The target is a DUF86 domain-containing protein from Epsilonproteobacteria, and the sequence here may be just one domain of it.

Target sequence: MLLKTIFYMLERDNSLYVVDIFIACDKISRYTKRFNNAQDFLYSELEWDATIRELEIIGEATNSLLKSNAVDAKYRRIVDFRNQIIHGYFGVDENIVWDIVTKKLDLYLYDLRSLSINLSDAIELAKIENSKNKNILSLLNNLEKMSKENN

The binder is a helical minibinder of 91 residues.

Starting design: MTDRETLVKHVALLFKHPGMTEEEAAAFLDENGIETFEELIEFLEAELEEFIEENEGDEDAIEDAVDEYRMLKRHAIRLGDVLEALRRARQ

Backbone model:
Amino acid sequence: MLLKTIFYMLERDNSLYVVDIFIACDKISRYTKRFNNAQDFLYSELEWDATIRELEIIGEATNSLLKSNAVDAKYRRIVDFRNQIIHGYFGVDENIVWDIVTKKLDLYLYDLRSLSINLSDAIELAKIENSKNKNILSLLNNLEKMSKENN
Amino acid sequence: MTDRETLVKHVALLFKHPGMTEEEAAAFLDENGIETFEELIEFLEAELEEFIEENEGDEDAIEDAVDEYRMLKRHAIRLGDVLEALRRARQ
Repeated sequence: MLLKTIFYMLERDNSLYVVDIFIACDKISRYTKRFNNAQDFLYSELEWDATIRELEIIGEATNSLLKSNAVDAKYRRIVDFRNQIIHGYFGVDENIVWDIVTKKLDLYLYDLRSLSINLSDAIELAKIENSKNKNILSLLNNLEKMSKENN
Repeated sequence: MTDRETLVKHVALLFKHPGMTEEEAAAFLDENGIETFEELIEFLEAELEEFIEENEGDEDAIEDAVDEYRMLKRHAIRLGDVLEALRRARQ
């Protein structure tokens, strides 16, 4: 096979991106559930920084899903927010992050669950990658069960 | 799943055109001399460098390629580390 550069071929299996988003959202849910408001969350420092990193992962994966037309264009806002994080100017508004993590991500996951995508191989790899993380393995087992029922 | 099978499955997910099979992914790995996740990372770095050079001035294309590279590298590093840890635990 005469393959030039992999980056000219940006058409990848969307299952990898979908699983990444589910894992990142699961982590964020656990990081943020002890807080009742945006300011306490902002000043947590550890949970804040960890959540920001997971939002970067979500934005990266969402950008790829948008390029393949797998998700609604309205999710461009997640990519735009991720770009604000990367550039670092003027700080990140804690009220915007709080709204995303408490409201927007659940709606996004609902839409992602409706996609007709075979997740089996991506889940298998993710289980290997996270073999020492019981929380992530529990998420992946549940996702695998839901994926089989929707096929 | 063996280290080789894990690498093959990961590569098959990288190339969806037109739905690369695991047999095709294995051939790709052999053709490019890729046997480990560390070697896969080296391959990806060389591909990115070539892409950037060929697309000088196209800031959006370069940014997209860098984003994809970081995602792929993150998974390759973590998978490689897990497989190495499993190998070492096998005293």

The site on the target includes a hydrophobic stretch from Ile6 to Met9, the loop after it, helical residues such as Asp20 and Glu60, and an acidic helix running through Asp121 to Glu129. All structures and binding effects described here are predicted by computation, and none is measured. Each step mutates the current lead, the best binder so far.

## Step 1: M71W

Enlarging Met71 to tryptophan in the binder's fourth helix makes little difference to the calculation. Both side chains rest against target Leu16 and Tyr17, and the indole also reaches Arg12 and hydrogen-bonds to Asp20. Extra contacts need not improve a design, and methionine stays.

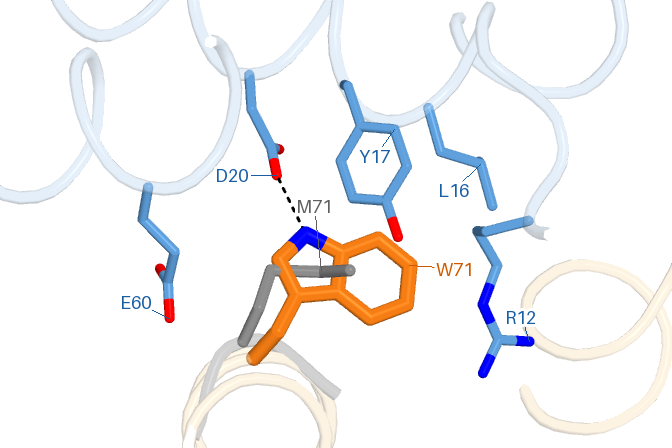
M71W, with the old side chain gray, the new one orange, and target Arg12, Leu16, Tyr17, Asp20 and Glu60 blue. In every panel, a dashed line is a polar contact in that particular model; only those that persist from model to model count as bonds in the text.

## Step 2: A65G

A65G, in the same helix, is neither favored nor disfavored. Removing the methyl group nearly erases contact with target Phe7, while the backbone of binder Leu14 gains a hydrogen bond to target Arg12. The methyl seems dispensable, but the current lead stands.

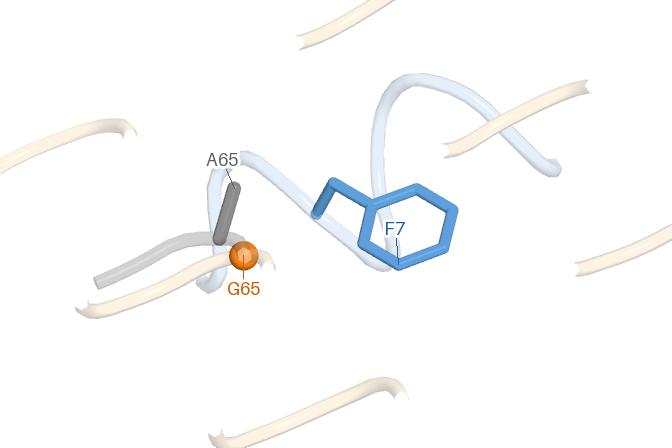
A65G beside target Phe7.

## Step 3: H75M

The calculation strongly disfavors H75M, also in helix 4. Histidine hydrogen-bonds to target Asp20 and Glu129, which methionine cannot do. Losing that bridge is a likely cause, though the variant's placement is too uncertain to interpret.

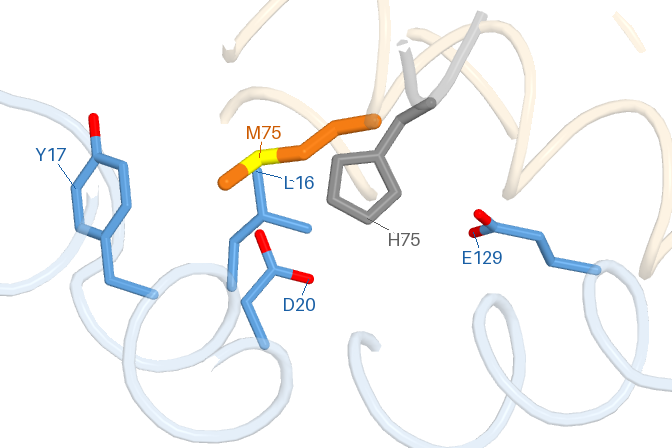
H75M laid onto the earlier pose, with target Leu16, Tyr17, Asp20 and Glu129.

## Step 4: E47W

E47W, in helix 3, comes out about even and is not kept. Glutamate lies along target Thr5, Ile6 and Phe7 and hydrogen-bonds to the Ile6 backbone. Tryptophan meets target Met9 instead, which may offset the packing lost around Ile6 and Phe7.

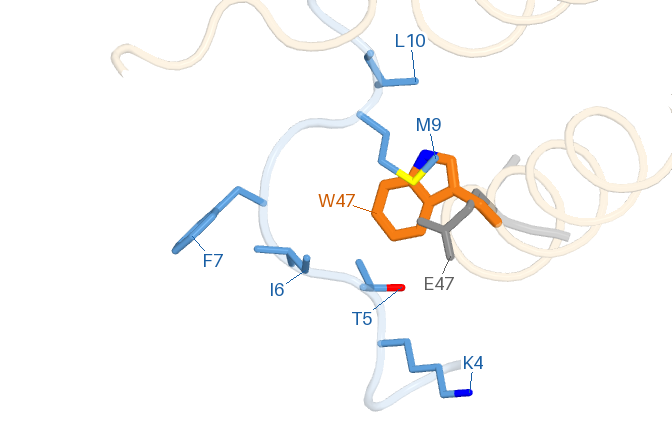
E47W with target Lys4, Thr5, Ile6, Phe7, Met9 and Leu10.

## Step 5: L48R

One residue further along, L48R is disfavored. Leucine sits against target Phe7, whereas arginine finds no lasting partner, and binder Leu44 loses target Ile6. A charged side chain probably suits this greasy patch poorly.

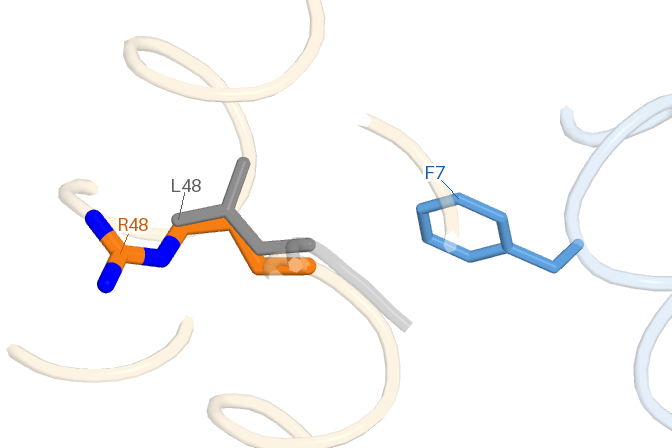
L48R beside target Phe7.

## Step 6: H10Y

H10Y, in helix 1, is favored by the calculation and joins the current lead. Either ring contacts target Leu125, and binder Lys16 now also meets target Glu11. The larger tyrosine may cover the leucine better, though the contacts alone explain little.

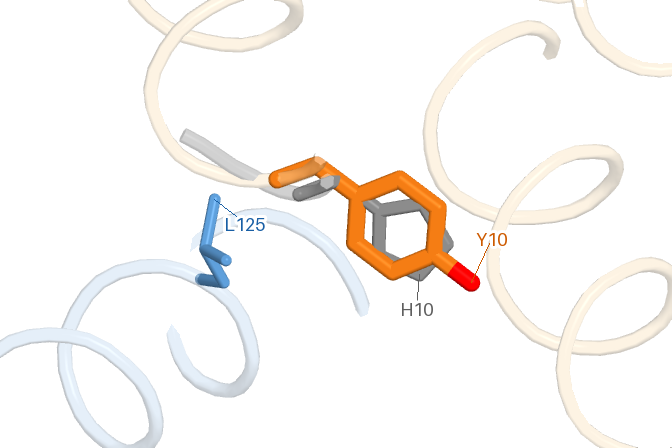
H10Y beside target Leu125.

## Step 7: R74W

The calculation favors R74W in helix 4, and it is carried forward. Arginine forms salt bridges with target Asp20 and Glu60 and touches Ile57, while tryptophan only grazes Glu129.

The explanation may lie elsewhere. Although some packing is lost, binder Leu14 gains a backbone-to-backbone hydrogen bond with target Glu11, and binder Phe15 and Phe43 reach target Met9 and Ile6, respectively.

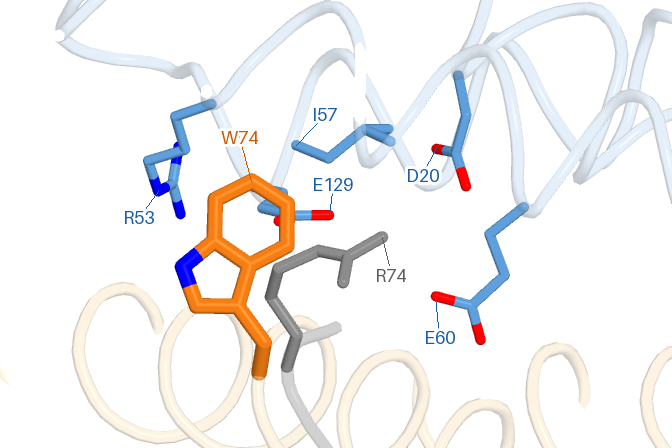
R74W with target Asp20, Arg53, Ile57, Glu60 and Glu129.

## Step 8: R78P

R78P, a turn further along helix 4, is strongly disfavored. Proline still touches target Glu129 but loses arginine's salt bridge to it and the hydrogen bond to Asn130. Lacking a backbone NH, proline probably disturbs the helix as well.

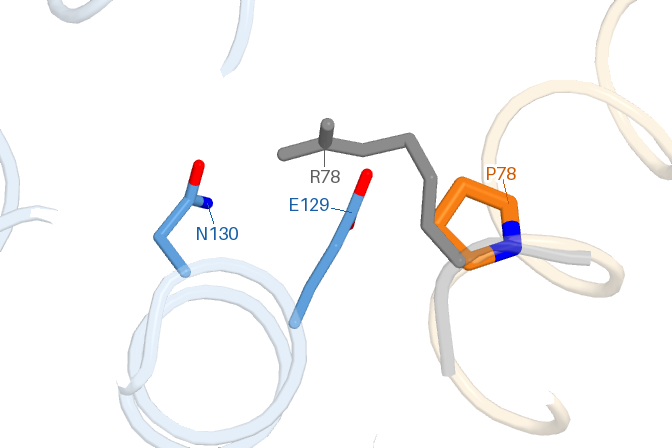
R78P with target Glu129 and Asn130.

## Step 9: L44H

In helix 3, L44H is heavily disfavored by the calculation. Leucine only brushes target Ile6 and Phe7. His44 contacts Phe7 and makes a backbone hydrogen bond with target Tyr8, but the binder shifts, and its Leu14 and Lys16 lose their backbone bonds to target Glu11. A polar ring here may upset how the binder sits.

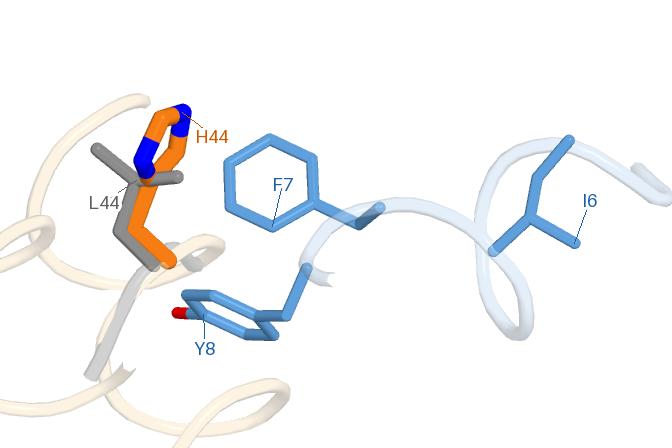
L44H with target Ile6, Phe7 and Tyr8.

## Step 10: M1K/K9H/E47Y

M1K/K9H/E47Y, spanning the N-terminus and helices 1 and 3, is strongly disfavored. Lys1 gives up methionine's contacts with target Glu124 and Ile128. His9 replaces salt bridges to target Asp121 and Glu124 with a hydrogen bond to Glu124. Tyr47 lies against target Ile6, Phe7 and Leu10. The binder shifts and loses backbone pairing with target Glu11 and Asp13, but no single mutation can be blamed.

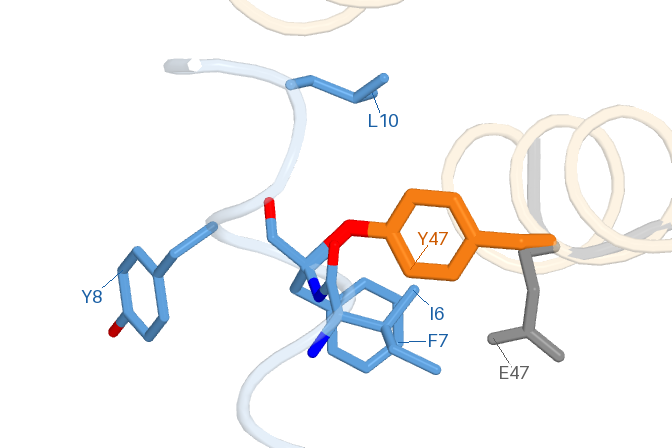
E47Y, with the old binder laid onto the new pose, near target Ile6, Phe7, Tyr8 and Leu10.

## Step 11: R78Y

The calculation disfavors R78Y in helix 4. Like proline, tyrosine touches target Glu129 without the salt bridge or the bond to Asn130. Since tyrosine can sit in a helix, this milder setback suggests that arginine's polar contacts matter in themselves.

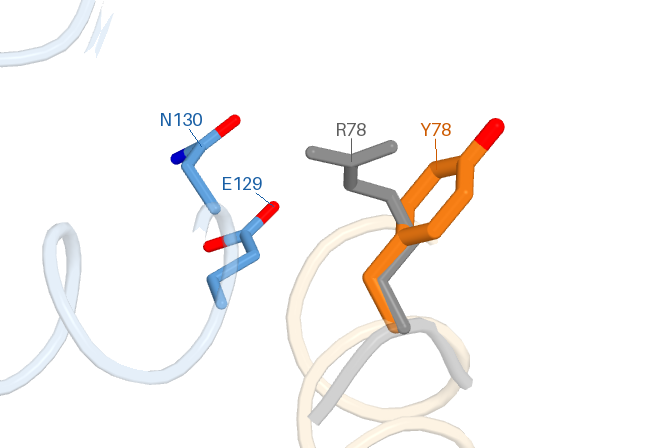
R78Y with target Glu129 and Asn130.

## Step 12: T6V/E63T/V82R

T6V/E63T/V82R is favored, and all three mutations enter the current lead. In helix 1, Val6 settles against target Ile128, which threonine only skimmed. In helix 4, Thr63 drops a marginal contact with target His87. Binder Arg82 gives up valine's contact with target Ile128, keeps Glu129, reaches Lys132 and hydrogen-bonds to Ser131. Better nonpolar packing and longer reach may both help, but their shares cannot be separated.

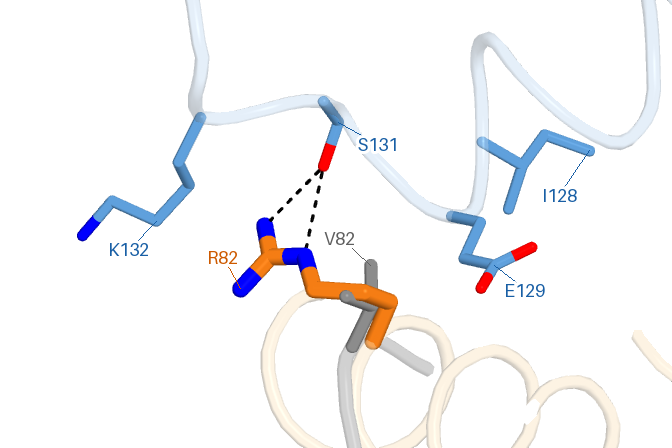
V82R with target Ile128, Glu129, Ser131 and Lys132.

## Step 13: P18Y

The calculation is indifferent to P18Y, in the loop after helix 1, so proline stays. Tyrosine reaches target Met9 where proline had no stable partner, but binder Lys16 loses its backbone bond to target Glu11. The gains and losses may cancel.

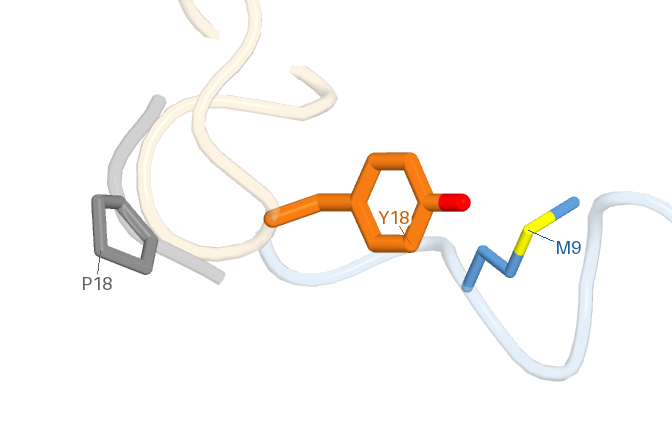
P18Y, with the old binder laid onto the new pose, beside target Met9.

## Step 14: W74R

Restoring arginine in helix 4 with W74R is disfavored. The salt bridges to target Asp20 and Glu60 return, but the positive charge sits near target Arg53, and backbone pairing with target Glu11 and Asp13 disappears. Together with step 7, this suggests that tryptophan permits a better fit at the target loop.

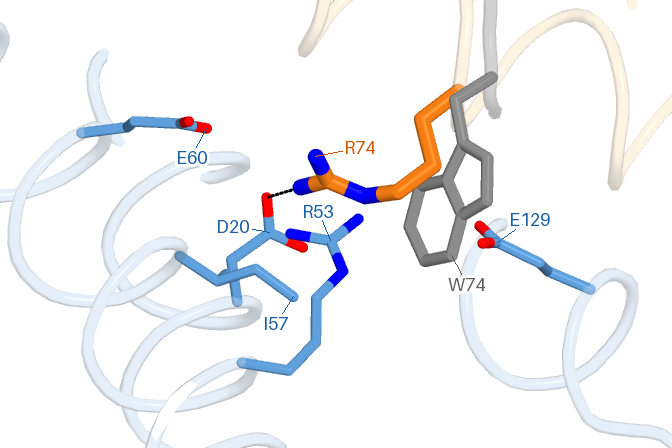
W74R with target Asp20, Arg53, Ile57, Glu60 and Glu129.

## Step 15: H75R

H75R, in helix 4, is strongly disfavored by the calculation. Arginine forms salt bridges with histidine's partners, target Asp20 and Glu129, but approaches the like charge of target Arg12. Binder Arg78 also loses its bond to target Asn130. With methionine faring badly too, this position seems to need a compact hydrogen-bonding group.

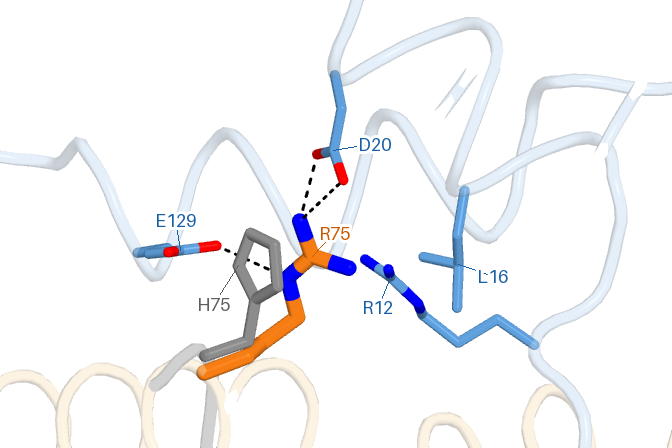
H75R with target Arg12, Leu16, Asp20 and Glu129.

## Step 16: F15I/D67N/L83E

The calculation heavily disfavors F15I/D67N/L83E. In the binder's loop, Ile15 keeps target Ile6 but loses Met9. In helix 4, Asn67 removes a negative charge near target Glu60, and Glu83 abandons leucine's contact with target Ile128. Neighboring binder Arg82 loses its partners too. Reduced hydrophobic packing plausibly outweighs any relief of repulsion, though none of these mutations is tested alone.

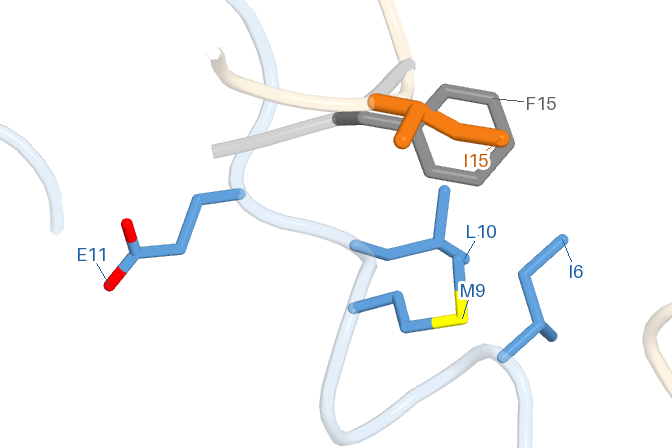
F15I with target Ile6, Met9, Leu10 and Glu11.

## Step 17: F51A/E68Y/H75R

F51A/E68Y/H75R, across helices 3 and 4, is strongly disfavored. Ala51 loses most of phenylalanine's contact with target Phe7 and Tyr8. Tyr68 trades a salt bridge to target Arg12 and hydrogen bonds to Tyr17 and Ser64 for contact with Leu10. Arg75 again approaches target Arg12, and the binder shifts. H75R is damaging alone, so the cost of the other two is unknown.

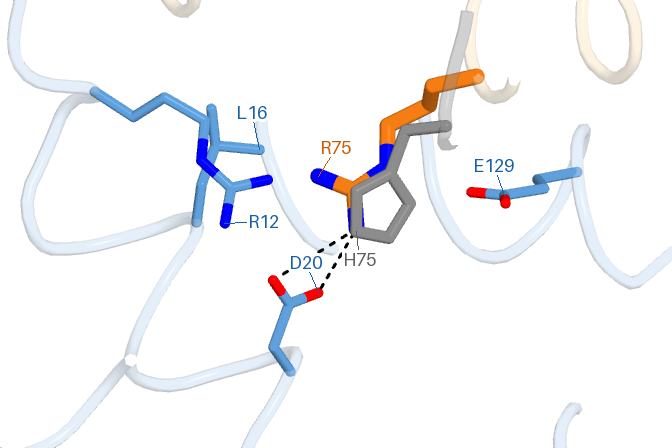
H75R in the triple mutant, with target Arg12, Leu16, Asp20 and Glu129.

## What the target wants

The best design carries T6V/H10Y/E63T/R74W/V82R. The calculation strongly favors it over the start and models its interface with confidence.

Final design: MTDREVLVKYVALLFKHPGMTEEEAAAFLDENGIETFEELIEFLEAELEEFIEENEGDEDAITDAVDEYRMLKWHAIRLGDRLEALRRARQ

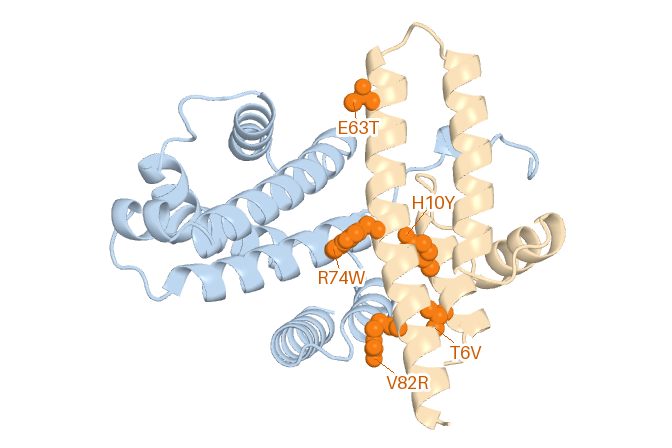
The final complex, with the target pale blue, the binder pale orange and the changed side chains as orange spheres.

The predictions favor a polar center on binder helix 4, with His75 bridging target Asp20 and Glu129, and Arg78 engaging target Glu129 and Asn130. They prefer tyrosine at binder position 10, against target Leu125. They also prefer tryptophan to arginine at 74, apparently because it lets binder Leu13, Leu14 and Lys16 pair with the target loop's backbone. Binder Val6, Thr63 and Arg82 are favored as a set.

The favored design covers target Ile6 to Met9 with binder Phe15, Phe28, Phe43 and Phe51, and keeps nonpolar leucines at 44 and 48. It also retains Lys9 against target Asp121 and Glu124, Glu68 against target Arg12, and Leu83 against target Ile128, though these three are tested only in combinations.

The predictions argue against histidine at binder position 44, arginine at 48, methionine or arginine at 75, and tyrosine or especially proline at 78. They also discourage adding a salt bridge at the price of a nearby like charge or of backbone pairing with the target loop.